# Designing an antibody against a sigma-70 region 2 protein

The target is an RNA polymerase sigma-70 region 2 domain-containing protein from Bacillaceae.

Target sequence: MHIDKLLIERIQKRDTRALEELYDRYSSYLYNLIKRKTNDVKQIISLLKQLFQEIWQNPHHFLQEKYVSIALSNYCMKHL

Starting antibody Fv, with heavy (HC) and light (LC) chains each numbered sequentially: VH: QVQLQESGPGLVAPSQSLSITCTVSGFSLSNAFMNWVRQPPGKGLEWLGMIDIGGSTEYNSALKSRLSISKDNSKSQVFLKMNSLHTDDTARYYCARQSVFSAGYWGQGTTVTVSS VL: DIVLTQSPASLSASVGETVTITCRASGNIDNDVAWYQQKQGKSPQLLVYYADILADGVPSRFSGSGSGTQYSLKINSLQPDDFGSYYCQHQDGDPLTFGGGTKLEIK

In silico complex, binder last:
């Protein structure tokens, strides 16, 4: 199992360190993804927070793709 | 282990410029949003500005004309410059790494006194 | 711009008491509130984020709660080490916004 799916499973068990680890793994990737659509730093920060709020509230939504990275990317593109 | 340490001039004369360096370790500066916050003696916390992962900056609008934030990812350093100092700029200056919802890691701060 | 109003501005309490500090936002902040403790002469330390998530290493006698525009930090069974200043903080795409602080002093 990919480490990202293990992180999501830890988040399902309310492990806050797993949420922070996932953020640290993906913040730069997601920043660059969002930046292709907007140069507004406030919008980038707001979308990252919105994404991680959703991961914390409904982590199972991010296990439905082959890779967690795809689920993260899809969320960001959908909510731009 | 995440660590941040500010280094500044201590005492500065009015009308001069302030330069503070934040040196970080335990994480890559190219993957982090970094904030500067100050605290005048006996007063609350005041956000000064931020530098994002890509080097873009945002500033407190009341101070924007006097502030400049930059960084050097290869040296793991973030820089704060403030021009045209007043005695009201006397404060403890902090750098902080932004986490998901908050500033989770703070330096110990460096005190800057603006006095003749 | 979101404005955070903390109350009370200062509070005196005895060891063993339970205290509650409040933070009111000028608009809905969707639980995106953090709480910091700052002891005299020290840097702020994160206690709670996302309204009610306790930061790593923080004693369980601290708890956060609230929703919408009203948020609270509760400290059960105050210890001598708990005296100092407390700040709420919000950021939702805007600059970091701090509350004015609450000074918690020993009675």
């Amino acid at each position: 199992m990919h480490i990202d799916k293990l992180l999501i499973e830890r988040i399902q068990k309310r492990d806050t360190r797993a949420l922070e680890e996932l953020y640290d793994r993906y913040s730069s990737y997601l920043y660059n993804l969002i930046k292709r659509k907007t140069n507004d730093v406030k919008q980038i920060i707001s979308l990252l927070k919105q994404l991680f709020q959703e991961i914390w509230q409904n982590p199972h939504h991010f296990l439905q793709e082959k890779y967690v990275s795809i689920a993260l990317s899809n969320y960001c593109m959908k909510h731009l | 282990q995440v660590q941040l340490q500010e280094s500044g001039p201590g005492l500065v004369a009015p009308s001069q410029s302030l330069s503070i360096t934040c040196t970080v370790s335990g994480f890559s500066l190219s993957n982090a949003f970094m904030n500067w916050v100050r605290q005048p003696p006996g007063k609350g916390l005041e956000w000064l500005g931020m530098i994002d992962i890509g080097g873009s900056t945002e500033y407190n609008s009341a101070l924007k004309s006097r502030l400049s934030i930059s960084k050097d990812n290869s040296k793991s350093q973030v820089f704060l410059k403030m021009n045209s100092l007043h005695t009201d700029d006397t404060a403890r200056y902090y750098c902080a790494r932004q986490s998901v919802f908050s500033a989770g890691y703070w330096g110990q701060g460096t005190t800057v006194t603006v006095s003749s | 711009d979101i404005v955070l109003t903390q109350s009370p501005a200062s509070l005196s309490a005895s060891v063993g008491e339970t205290v509650t500090i409040t933070c009111r936002a000028s608009g809905n902040i969707d639980n995106d509130v953090a709480w910091y403790q700052q002891k005299q002469g020290k840097s702020p330390q994160l206690l709670v984020y996302y309204a009610d998530i306790l930061a790593d290493g923080v004693p369980s006698r601290f708890s956060g709660s609230g929703s919408g525009t009203q948020y609270s930090l509760k400290i059960n069974s105050l210890q001598p080490d708990d005296f100092g200043s407390y700040y709420c903080q919000h950021q939702d795409g805007d600059p970091l916004t701090f509350g004015g602080g609450t000074k918690l002093e020993i009675k």

All structures and binding outcomes here are computed rather than measured.

## 1. What does HC G54I do?

It is predicted to weaken binding. Glycine only grazes target Y31, whereas isoleucine rests against Y31 and K35. However, HC N31 loses its backbone hydrogen bond to target S27, and HC F33 and D52 leave target L48 and V41, respectively. The added bulk may displace its neighbours. The starting sequence remains the working design.

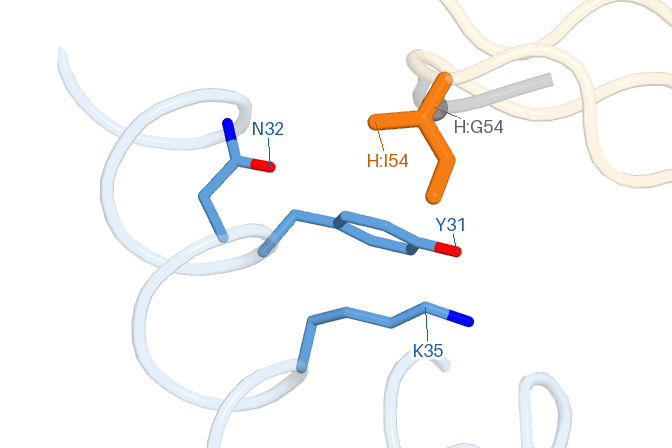
HC G54I, with the old residue gray, the new one orange, and target Y31, N32 and K35 blue. Here and below, any dashes link polar atoms that lie close in one sampled model; the discussion ignores those that don't recur across predictions.

## 2. How do HC E58A and HC V100F fare together?

The predicted effect is negative. Alanine gives up glutamate's contact with target V41, while phenylalanine keeps target F52 but trades Y23 for L19. LC Y49 also loses its hydrogen bond to target E20. Either replacement could be responsible, and neither is kept.

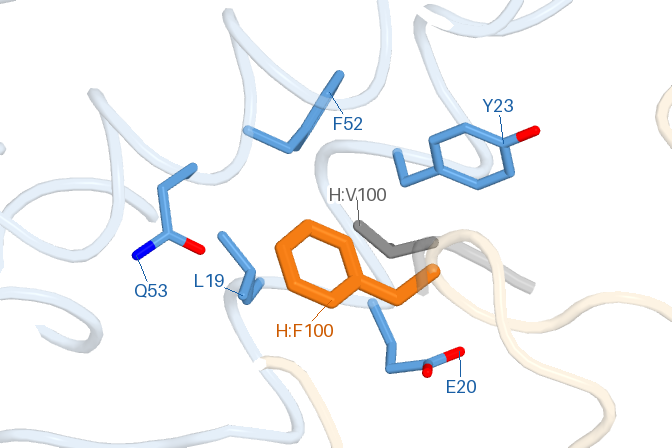
HC V100F beside target L19, Y23 and F52.

## 3. What about HC G54F with LC I53T?

This variant is far less likely to bind, by the model, and is dropped. Beforehand, the glycine lies beside target Y31 and the isoleucine covers target T16 and W56. The variant cannot be placed reliably on the target, so its contacts offer no explanation.

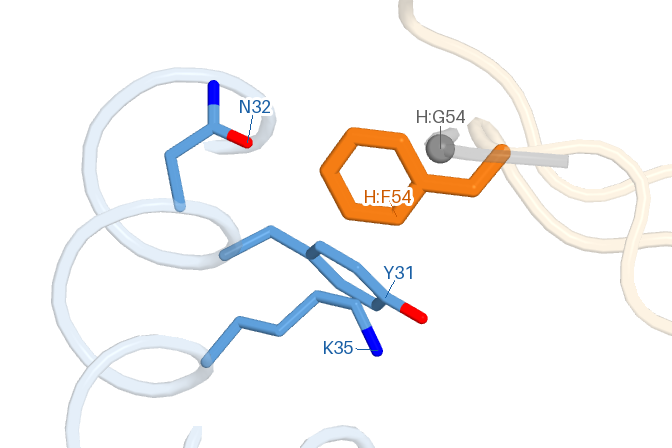
HC G54F near target Y31, N32 and K35.

## 4. What follows from HC D52P and LC D32S?

The pair is expected to hurt binding. Proline still touches target Y31 and V41 but lacks aspartate's hydrogen bond to Y31. Serine turns a salt bridge with target K49 into a hydrogen bond. Backbone hydrogen bonds to target S27 and K49 also disappear elsewhere. These polar losses may explain the result, and both aspartates stay.

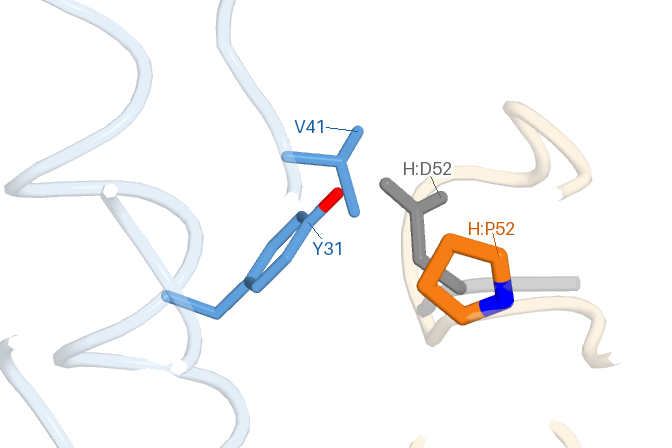
HC D52P with target Y31 and V41.

## 5. What does HC D52N do alone?

It is predicted to weaken binding and is set aside. Asparagine preserves the hydrogen bond to target Y31, but both this position and HC E58 lose target V41, and HC M50 leaves target I45. Hydrogen bonding to Y31 is apparently only part of aspartate's contribution.

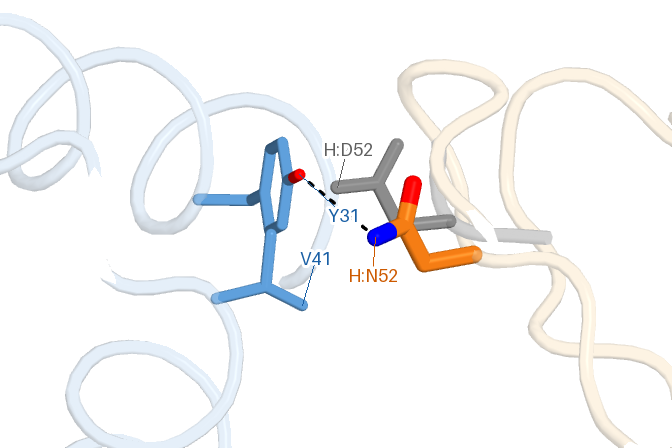
HC D52N beside target Y31 and V41.

## 6. How does LC D30G fare?

Predicted binding is essentially unchanged. Aspartate and glycine both merely brush target Q53, suggesting that this peripheral side chain contributes little. The working design stays as it is.

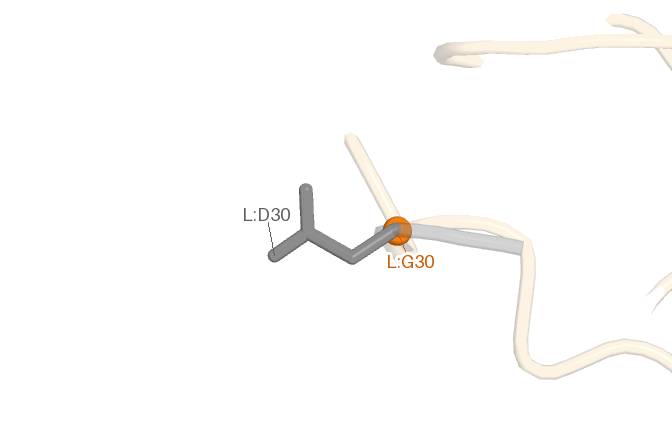
LC D30G, with no target residue close enough to draw.

## 7. What happens with HC S99L and LC D94T?

The variant is more likely to bind, by the model, and becomes the working design. Leucine keeps serine's faint contact with target Y23 and also skims E20. Threonine, like the aspartate before it, grazes target K42, and now brushes I45 too.

Elsewhere, LC D92 gains a salt bridge to target K49, while HC I53 leaves target S28. With such light direct contacts, the benefit may be indirect, and neither replacement can be credited alone.

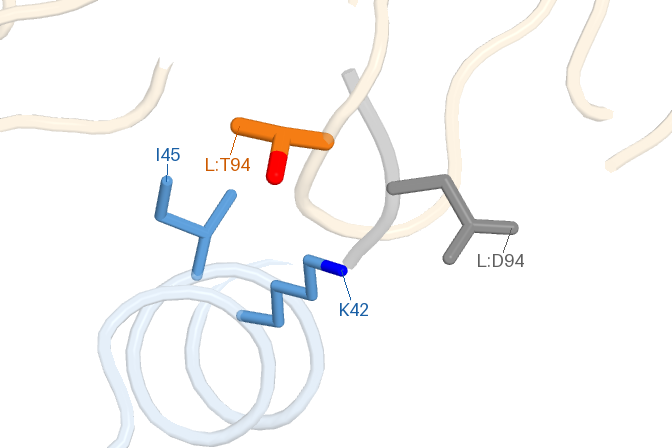
LC D94T near target K42 and I45.

## 8. What comes of HC F101N with LC Q91I?

The predicted effect is strongly negative, and neither is kept. Phenylalanine nestles among target L19, K49, F52 and Q53, whereas asparagine only skims K49. At LC 91, both side chains lightly touch target I45 and K49. Losing an aromatic ring from a partly hydrophobic patch is a plausible cause, though this variant does not isolate it.

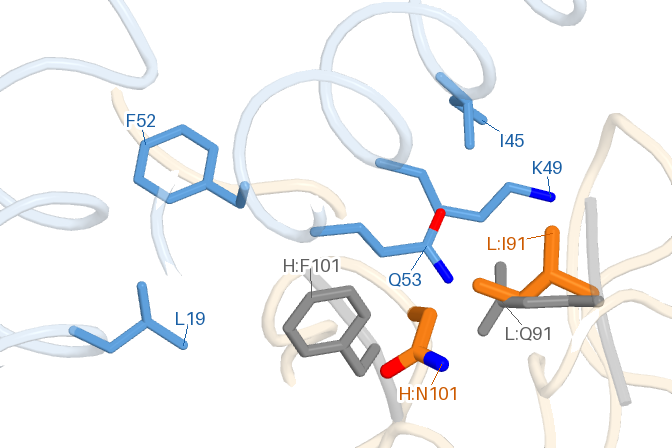
HC F101N and LC Q91I with target L19, I45, K49, F52 and Q53.

## 9. How do HC G54P and LC G93A fare?

They are expected to hurt binding badly, so both glycines stay. In the working design, HC G54 makes a backbone hydrogen bond to target Y31, and LC G93 lies near target K42, I45 and S46. Proline restricts the backbone and lacks an amide hydrogen, which could matter, but the variant's placement is too uncertain to tell.

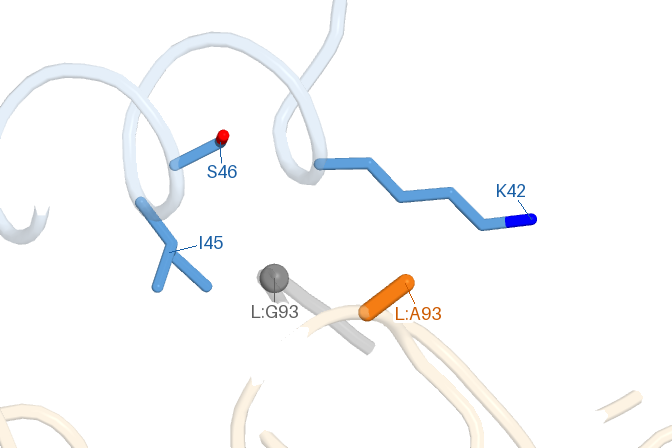
LC G93A laid onto the earlier design's pose, near target K42, I45 and S46.

## 10. What is the effect of HC G54S?

It is predicted to weaken binding. Serine hydrogen bonds to target Y31 and rests against it, in place of glycine's backbone bond, while HC S56 loses its hydrogen bond to target K35. Since small serine and bulky isoleucine both fall short, the loop may need glycine's backbone freedom. Glycine stays.

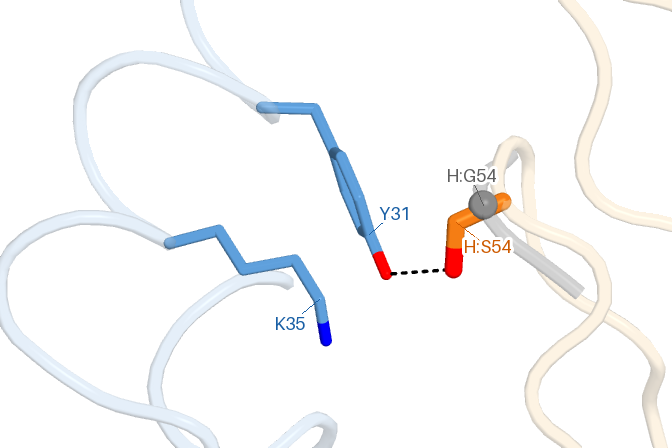
HC G54S beside target Y31 and K35.

## 11. What does HC V100P do?

It is predicted to strengthen binding and joins the working design. Proline retains valine's contacts with target Y23, K49 and F52 and adds L48. HC L99 now settles against target Y23, although HC F101 draws away from target K49 and Q53. The compact ring may fit this hydrophobic patch while steadying the loop.

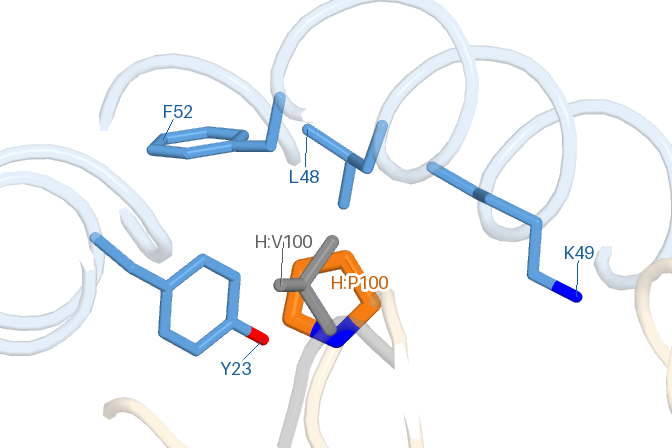
HC V100P among target Y23, L48, K49 and F52.

## 12. What about HC D52N with HC Q98M?

This variant is much less likely to bind, by the model, and is discarded. Asparagine again holds target Y31 but loses V41. Methionine presses on target I45, which glutamine only grazed, and HC P100 leaves target K49. The penalty exceeds that of HC D52N alone, so methionine may add to it, although the working design has since changed.

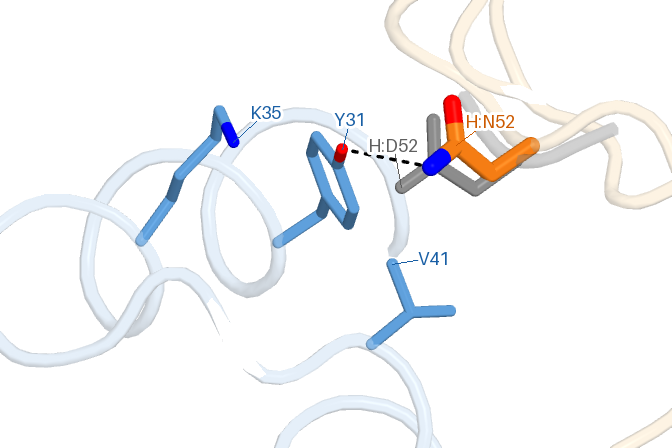
HC D52N with target Y31, K35 and V41.

## 13. How does LC Q91R fare?

The predicted effect is neutral. Glutamine only brushes target K49, whereas arginine makes a backbone hydrogen bond to it. HC P100 loses its contact with that same lysine, perhaps offsetting the gain. Glutamine is retained.

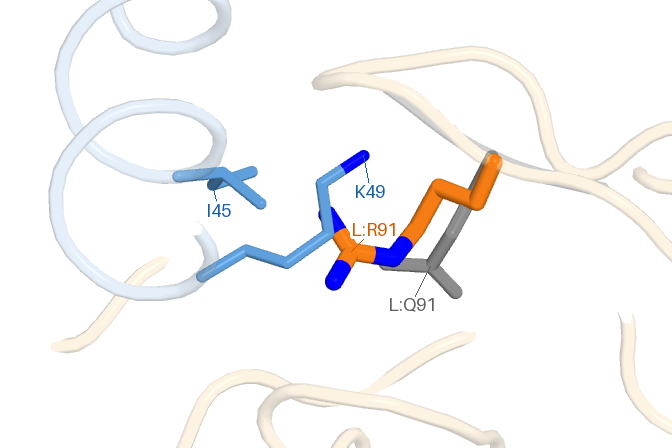
LC Q91R near target I45 and K49.

## 14. What happens when HC G54S accompanies LC Q91R?

The combination is expected to hurt binding and is not adopted. Serine exchanges glycine's backbone bond for hydrogen bonds to target Y31 and K35, and arginine again makes a backbone bond to target K49. Because LC Q91R alone is neutral, serine is the likely cause, despite its added contacts.

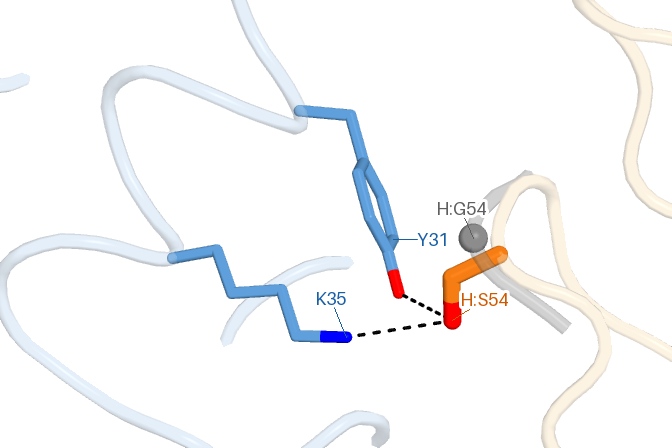
HC G54S with target Y31 and K35.

## 15. What does LC D32N change?

Predicted binding stays about level. Asparagine still lies against target K49, with a hydrogen bond replacing the salt bridge. HC F101 regains target K49 and Q53 but loses L19. The negative charge thus seems dispensable here, though the working design keeps aspartate.

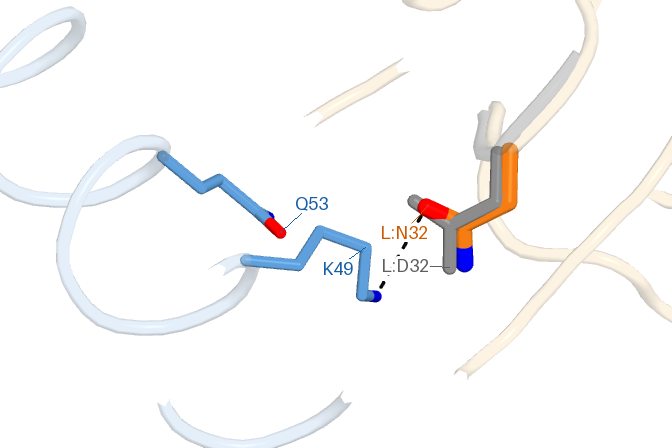
LC D32N beside target K49 and Q53.

## 16. What is the effect of LC Q91Y?

The predicted effect is negative, so glutamine stays. Its light touch on target K49 gives way to a tyrosine with no consistent target contact, and LC D92 loses its hydrogen bond to target S46. The rigid ring may disturb a loop that can accommodate flexible arginine.

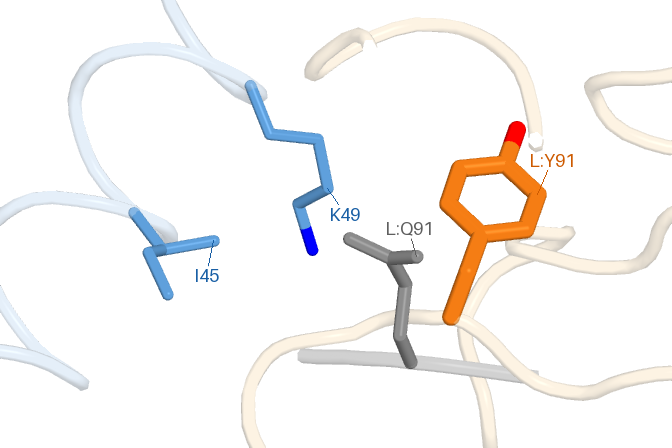
LC Q91Y with target I45 and K49.

## 17. How do HC N31K and HC P100L fare?

They are predicted to weaken binding, and neither is kept. Lysine loses asparagine's backbone hydrogen bond to target S27. Leucine trades proline's contact with target L48 for L19, while HC L99 leaves target Y23 and HC F101 leaves target L19 and F52. HC E58 also approaches the like-charged target D40. Any of these changes could contribute.

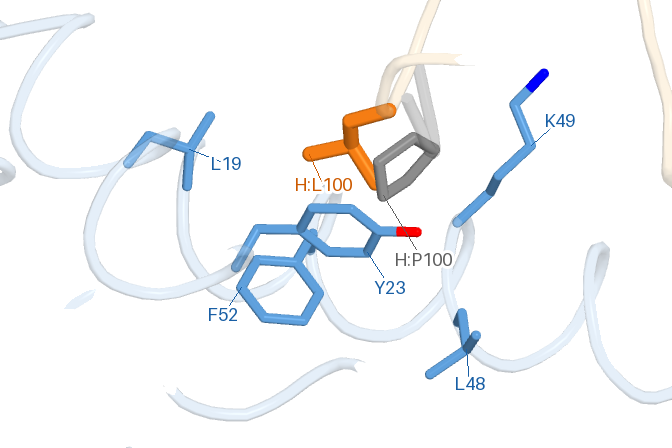
HC P100L among target L19, Y23, L48, K49 and F52.

## Which design comes out best?

The best design carries HC S99L, HC V100P and LC D94T. It is more likely to bind than the start, by the model, and its interface is predicted with confidence.

Final sequence: VH: QVQLQESGPGLVAPSQSLSITCTVSGFSLSNAFMNWVRQPPGKGLEWLGMIDIGGSTEYNSALKSRLSISKDNSKSQVFLKMNSLHTDDTARYYCARQLPFSAGYWGQGTTVTVSS VL: DIVLTQSPASLSASVGETVTITCRASGNIDNDVAWYQQKQGKSPQLLVYYADILADGVPSRFSGSGSGTQYSLKINSLQPDDFGSYYCQHQDGTPLTFGGGTKLEIK

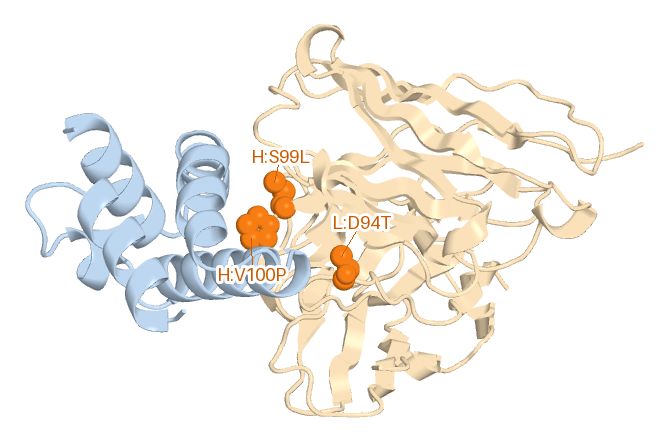
The final complex, with the target pale blue, the binder pale orange and the changed side chains as orange spheres.

## What does this target want from a binder?

The predictions favor a hydrophobic centre, with HC L99, P100 and F101 covering target L19, Y23, L48 and F52. Proline at HC 100 has the clearest support, while the evidence for its leucine and aromatic neighbours, and for LC T94, comes from paired replacements.

Around target Y31, they favor aspartate at HC 52 and glycine at HC 54, alongside nonpolar HC F33 and I53. Complementary charges complete the modelled interface: HC R97 meets target D24, LC D56 meets target R17, and LC D32 meets target K49, where neutral asparagine serves about as well.

The predictions argue against adding a side chain at HC 54, replacing HC D52 or placing tyrosine at LC 91. Less certainly, they disfavor bulkier residues at HC 100 and a small polar one at HC 101. A new contact appears useful only when weighed against what neighbouring residues lose.